# Designing a Minibinder Against a DUF2218 Domain-Containing Protein

The target is a DUF2218 domain-containing protein from Gammaproteobacteria.

Target sequence: MTADDKVKPFSLISAMTSEQKESNEFELADAETGLGENVREAIINTPKASMYLQKMCRHFTHRVPAHWNAQRGKVFFDMGWCFMTATEQELKVRCEAHSEAELEEILETLKRHFDRFALKDQLVLSWL

Starting binder sequence: QRRRYRFRYPNGILSVEIDGDWVWMIFTANNPDEESSGARAPLREFPAAMERFEREYVREYAEQ

Co-folded model of the target and the binder:
């Protein structure tokens, strides 16, 4: 048997479709500016922004879907969503929810986890 | 009891953990600029849930 049987385990090319194409990627970039009533942001100044972004996103995959790289993260809670961006000195967190009450739950959850993760660096997440 | 598995792909590592009635799946990309992904699913959906996860998040690199 040739090695290409192991290199090509799945038919990914034939499986992926317009769902990804119809993502609001263009709109998502603009949506980081905040538009609705149920939106809140935070900004944390730290040289470890990317590390915290990835740590937060990976942690929440125990409960909900999340996707990230070194500069951007997305966490999909049942009641809303969280988008993060990281530069060399800044972590920006933006949350949206279907209602104000659901937004507050997301905000409390994110703050509790971030503050615990960042305790040694004496950072806290404060919602704007 | 937890059971953990790792599967190496050309572009990263798929980690799977079974804990109670849940399976946790995480794909960690080798390249820090590429997307990593994670999610969980009920264990009773496990074969199908893993196939969906792999199709959507692990195999995107095969698109030309």

Every structure and binding effect described here was calculated by computer; none was measured in the laboratory.

## F46L

The first mutation replaced the binder's F46, on its helix, with leucine. The mutant scored about level with the starting design, which therefore remained the working design. Neither side chain made a steady contact with the target. Trading an aromatic ring for a smaller, still greasy group away from the interface would be expected to matter little, and the prediction agreed.

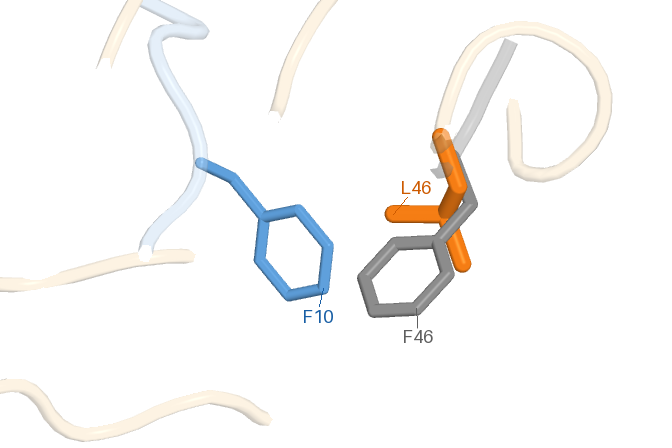
Close-up of F46L, with the old side chain in gray, the new one in orange and the target's F10 in blue. In every panel, a dashed line is a polar contact in that particular model; the discussion ignores those that don't recur across predictions.

## R40D

Next, R40 on the binder's fourth strand became aspartate. This mutant was predicted to bind worse, and the mutation was dropped. R40 had packed against the target's H62 and R63, and its side chain had hydrogen-bonded to the backbone of R63. D40 still packed against both residues but lost that hydrogen bond. Aspartate is shorter than arginine, which may be why the bond was not kept.

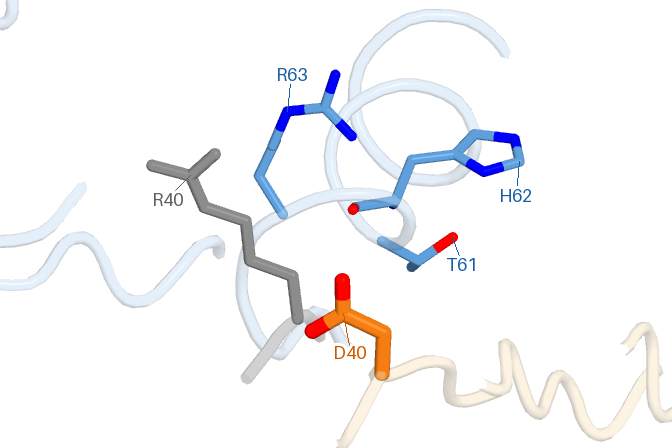
Close-up of R40D, with the target's T61, H62 and R63.

## E63S

E63 lies in a loop near the end of the binder, and here it was changed to serine. By the model, the mutant was no more and no less likely to bind, so the working design stayed as it was. Neither glutamate nor serine had a steady contact with the target. Removing a negative charge here had no visible cost or benefit.

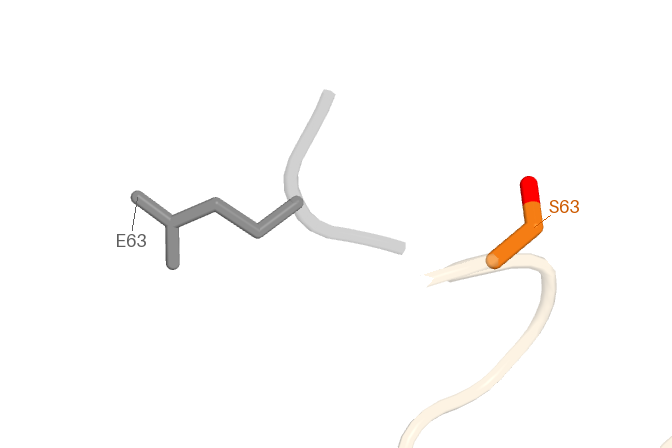
Close-up of E63S, with no target residue near enough to be drawn.

## R40G

Position 40 was then tried as glycine, which has no side chain at all. The mutant scored below the working design and was set aside. Packing against the target's H62 and R63 disappeared, as did the hydrogen bond to the backbone of R63. Two new contacts formed: a backbone-to-backbone hydrogen bond between G40 and the target's T61, and one from the binder's W22 to the backbone of H62. They apparently did not make up for the missing arginine side chain.

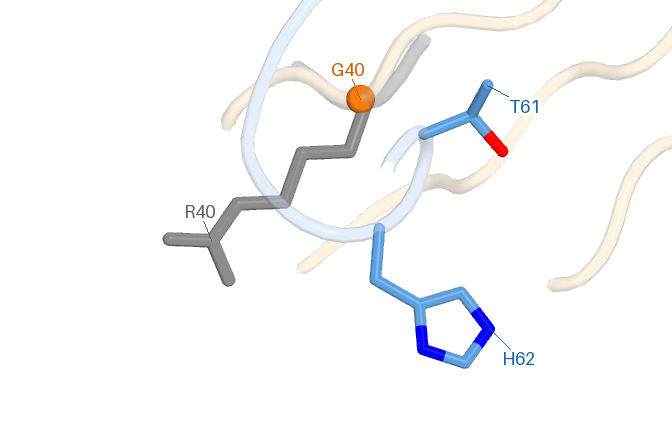
Close-up of R40G, with the target's T61 and H62.

## W24Q

This mutation turned W24, on the binder's third strand, into glutamine. A predicted loss followed, and tryptophan was kept. W24 had packed against the target's T61 and H62 while hydrogen-bonding to T61 and to its backbone. Q24 formed hydrogen bonds to T61 and H62, but packed only against H62. Hydrogen bonding therefore survived in another form; the likelier cost was the tryptophan's broad aromatic surface, which glutamine cannot replace.

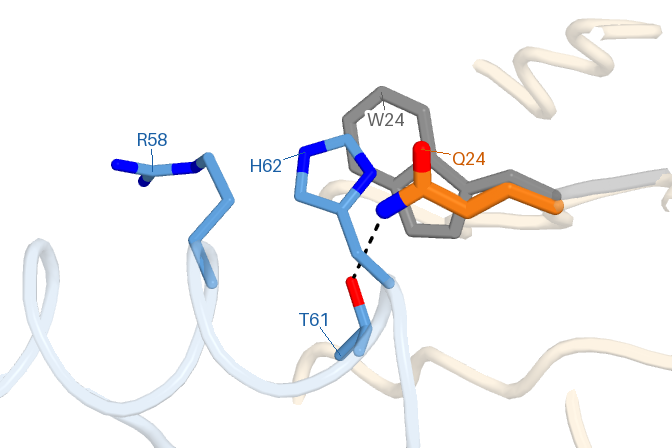
Close-up of W24Q, with the target's R58, T61 and H62.

## I26L

I26, also on the third strand, was exchanged for leucine. The mutant was predicted to bind better, and L26 was carried forward into the working design. Isoleucine had packed against the target's R58 and W68, whereas leucine was seen packing only against W68. The contact list does not explain the gain. The two side chains are equally large and equally greasy but branch differently, so a better fit in shape is possible.

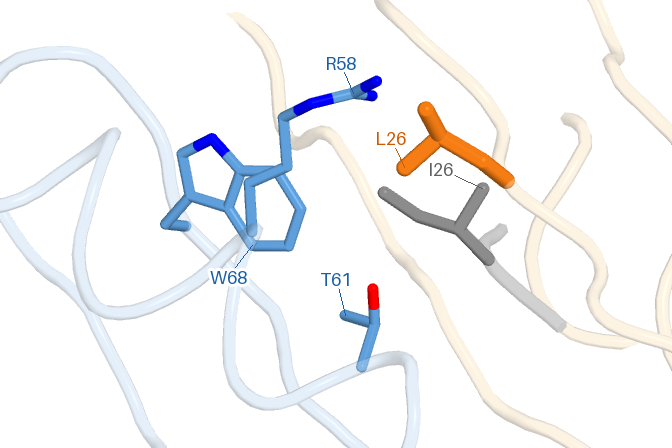
Close-up of I26L, with the target's R58, T61 and W68.

## S36V, G38F, R40D and Y57S

Four mutations came together: three on the fourth strand and Y57S on the helix. The mutant scored far below the working design, and none of them was kept. In the working design, S36 and G38 formed backbone-to-backbone hydrogen bonds with the target's W68 and A66, S36 also packed against W68, R40 held H62 and R63, and Y57 packed against H67.

The model did not settle on a trustworthy arrangement for the mutant, so its new contacts cannot be read. R40D had already done worse alone, but the rest of this large loss cannot be divided among the other three.

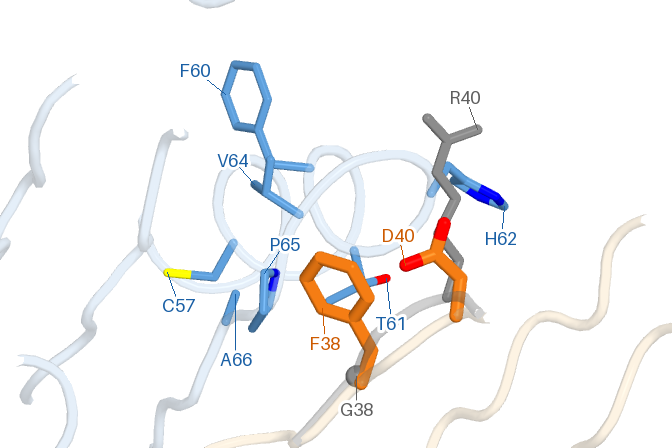
Close-up of G38F and R40D, with the target's C57, F60, T61, H62, V64, P65 and A66.

## L26W

The newly adopted L26 was replaced by tryptophan. By the model, this mutant was far less likely to bind, and leucine stayed. L26 had packed against the target's W68; W26 lost that partner and only grazed R58 and T61. Tryptophan is much larger than leucine, so it may simply have been too bulky for this spot.

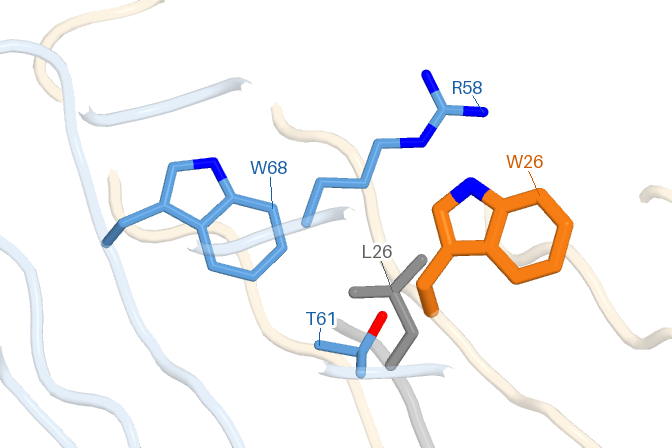
Close-up of L26W, with the target's R58, T61 and W68.

## S37A

S37, on the fourth strand, lost its hydroxyl group by becoming alanine. The outcome was essentially a tie, and serine remained in the working design. S37 had both packed against the target's H67 and hydrogen-bonded to it. A37 kept the packing but not the hydrogen bond. Meanwhile the binder's E35 gained a hydrogen bond to H67 and packing against W68, which may have balanced the loss.

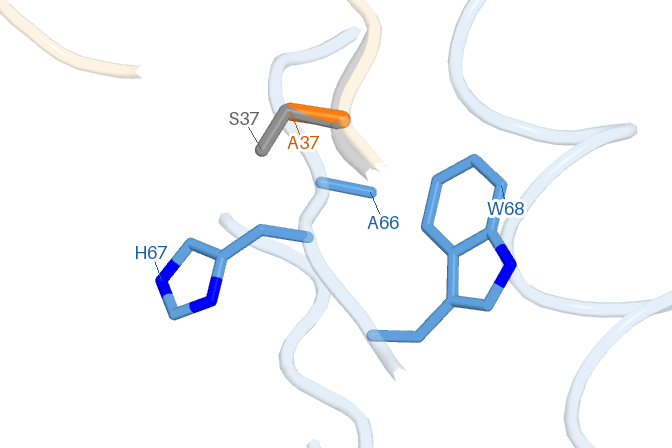
Close-up of S37A, with the target's A66, H67 and W68.

## D33K, S36F, G38V and E60D

Another group of four changed the loop residue D33, the strand residues S36 and G38, and E60 on the helix. The predicted loss was large, and the whole set was rejected. Before the change, D33 hydrogen-bonded to the target's N69 through its backbone and also to Q71. S36 and G38 paired with W68 and A66 through their backbones, while E60 had no steady contact.

Again no reliable arrangement emerged, so the damage cannot be assigned to any one mutation. Bulky side chains at 36 and 38 are possible culprits, but only that.

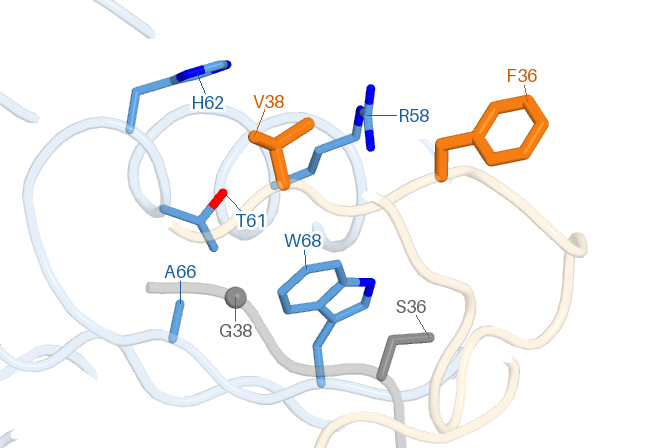
Close-up of G38V and S36F, with the target's R58, T61, H62, A66 and W68.

## A39M

On the same strand, A39 was enlarged to methionine. This mutant scored above the working design and replaced it, so M39 was carried forward alongside L26. Both side chains packed against the target's P65. Methionine is longer and still nonpolar, so it could plausibly cover more of that greasy proline than alanine's single methyl group.

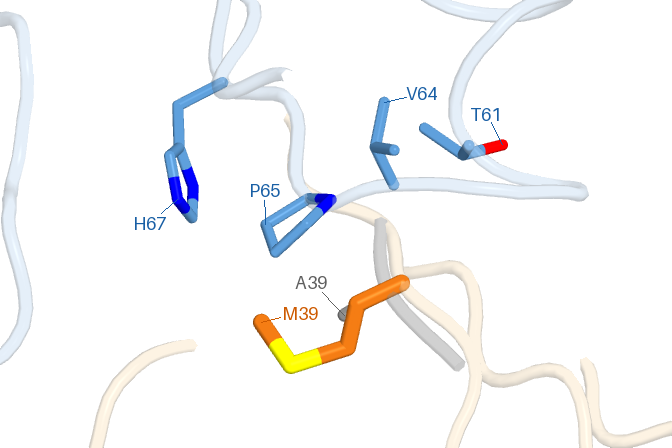
Close-up of A39M, with the target's T61, V64, P65 and H67.

## Y57V

Y57, on the binder's helix, was changed to valine. The prediction was for worse binding, and tyrosine was retained. Y57 had packed against the target's H67; V57 lost that contact and made only a slight one with S11. Valine is smaller and has no aromatic ring, so it probably could not fill the same space.

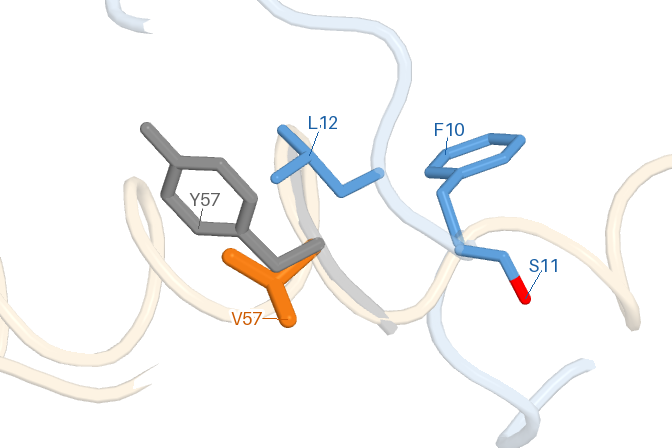
Close-up of Y57V, with the target's F10, S11 and L12.

## R40K

Lysine, which keeps arginine's positive charge, was the next residue tried at position 40. The mutant was less likely to bind, by the model, and arginine held its place. K40 still packed against the target's H62, but lost both the packing on R63 and the hydrogen bond to that residue's backbone. Positive charge alone was evidently not enough to stand in for arginine.

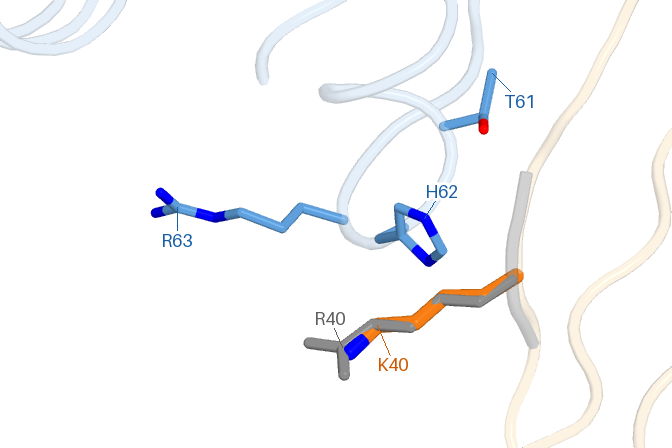
Close-up of R40K, with the target's T61, H62 and R63.

## S37G

Here S37 was trimmed further than before, to glycine. The mutant was predicted to bind worse and went no further. The hydrogen bond to the target's H67 and the packing against it gave way to faint contacts with T61, A66, H67 and W68. The binder's E35 gained a hydrogen bond to H67, but Y57 lost its packing there. Alanine had kept its hold on H67 at no predicted cost, which suggests that even one methyl group is useful here.

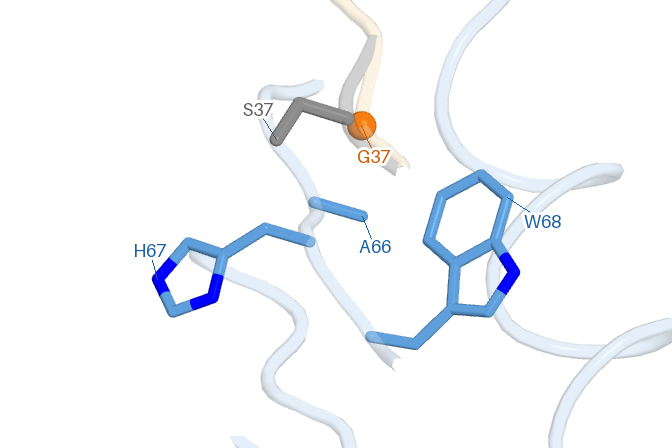
Close-up of S37G, with the target's A66, H67 and W68.

## F53M

F53 sits on the binder's helix, and this mutation made it methionine. A large predicted loss resulted, so phenylalanine was kept. Neither residue touched the target steadily, but the binder's R40 lost its hydrogen bond to the backbone of R63 and its packing against that residue. The effect therefore looks indirect, and these contacts do not fully explain its size.

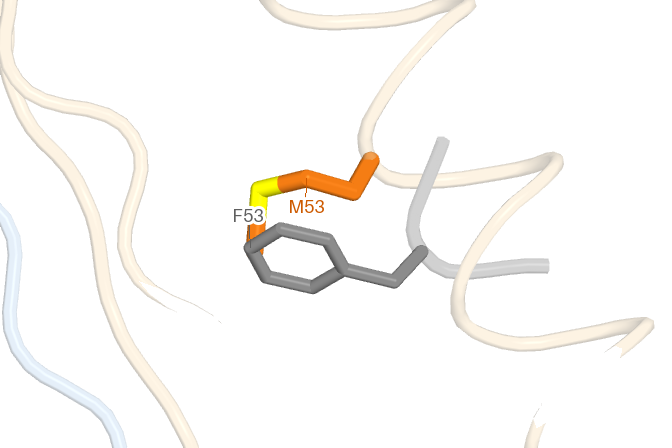
Close-up of F53M, with no target residue near enough to be drawn.

## P32M

The loop residue P32 was replaced by methionine. This mutant scored far below the working design, which was left unchanged. P32 had formed a backbone-to-backbone hydrogen bond with the target's A70, and M32 made no steady contact. Nearby, D33 lost its hydrogen bonds to N69 and Q71, and S37 lost its packing against H67. Proline is unusually rigid, so a more flexible residue may have let the loop drift.

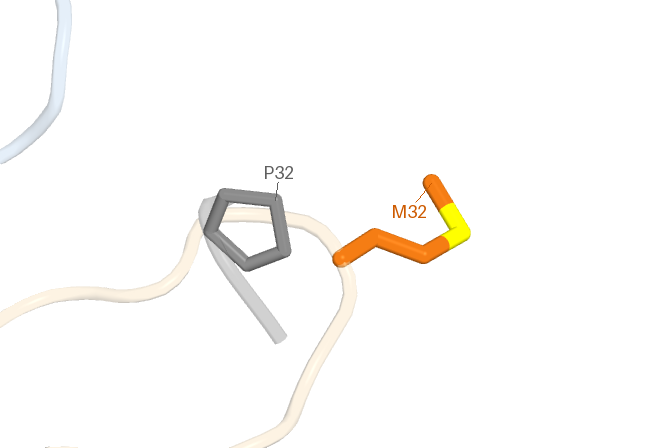
Close-up of P32M, with no target residue near enough to be drawn.

## L26Y, E35F, S37T and R55K

This set altered L26 and S37 on the strands, E35 in the loop and R55 on the helix. The mutant was predicted to bind far worse, and all four mutations were discarded. Y26 gained a hydrogen bond to the target's R58 but lost the packing on W68. F35 extended its packing from H67 to W68 and N69, T37 kept serine's contacts with H67, and residue 55 touched nothing before or after. D33 also lost its hydrogen bond to Q71.

More contact at position 35 did not rescue the mutant. Losing leucine's grip on W68 may have contributed, but the set cannot be untangled.

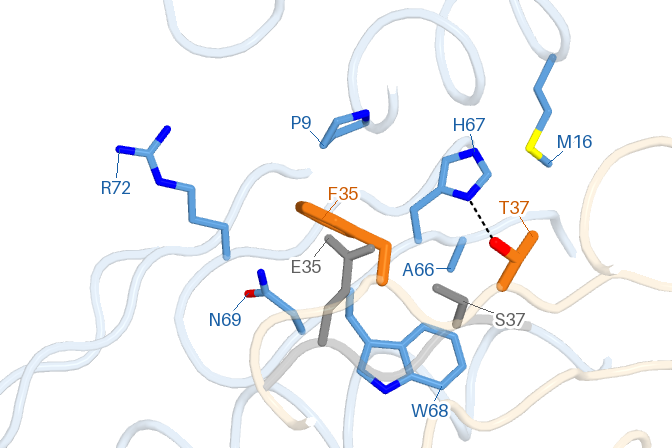
Close-up of E35F and S37T, with the target's P9, M16, A66, H67, W68, N69 and R72.

## D33S, S37A, A41V and E60L

The last set changed loop residue D33, strand residues S37 and A41, and helix residue E60. It brought a predicted gain, and all four mutations entered the working design. L60 newly packed against the target's K8, S11 and L12, A37 packed against I13 and H67, and V41 lightly touched M16. E35 gained a hydrogen bond to H67.

There were losses too: D33's hydrogen bonds, R40's contacts with R63 and Y57's packing on H67. S37A had made no difference alone in an earlier design, so the gain may owe more to its companions; new greasy contact from L60 is one candidate.

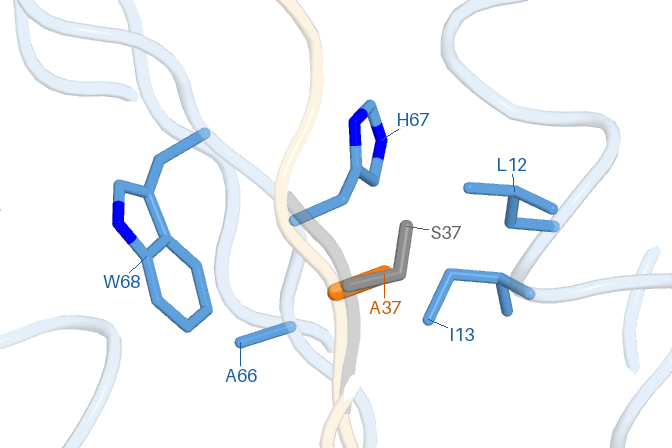
Close-up of S37A, with the target's L12, I13, A66, H67 and W68.

This last mutant was the overall best, predicted to bind far better than the starting design. It carries I26L, A39M, D33S, S37A, A41V and E60L.

Final binder sequence: QRRRYRFRYPNGILSVEIDGDWVWMLFTANNPSEESAGMRVPLREFPAAMERFEREYVRLYAEQ

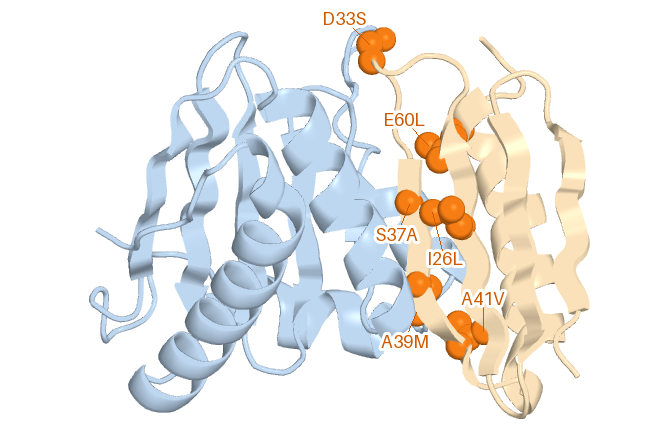
The whole final complex, with the target in pale blue, the binder in pale orange and the side chains that differ from the start as orange spheres.

## What this target wants from a binder

The predictions favor a binder whose third and fourth strands lie along the target's 61–68 stretch, with a loop near A70 and a helix reaching K8 to M16.

On the third strand, position 24 wants a broad aromatic: tryptophan served T61 and H62 better than glutamine. Position 26 wants a mid-sized greasy side chain, with leucine preferred to isoleucine. Tryptophan failed there alone, and tyrosine failed within a group.

On the fourth strand, S36 and G38 pair with W68 and A66 through their backbones. Larger residues there appeared only in failed groups, so caution is sensible but unproven. Position 37 wants something small but not glycine, position 39 a long nonpolar side chain such as methionine, and position 40 arginine. Aspartate, glycine and lysine all did worse at 40, though the best design kept R40 without its contacts to R63, so the reason remains open.

P32 in the loop and F53 on the helix are best left alone. Valine was a poor substitute for Y57, even though tyrosine's contact with H67 was absent from the final design. Leucine at position 60 looks promising beside K8, S11 and L12, but it was never tested by itself.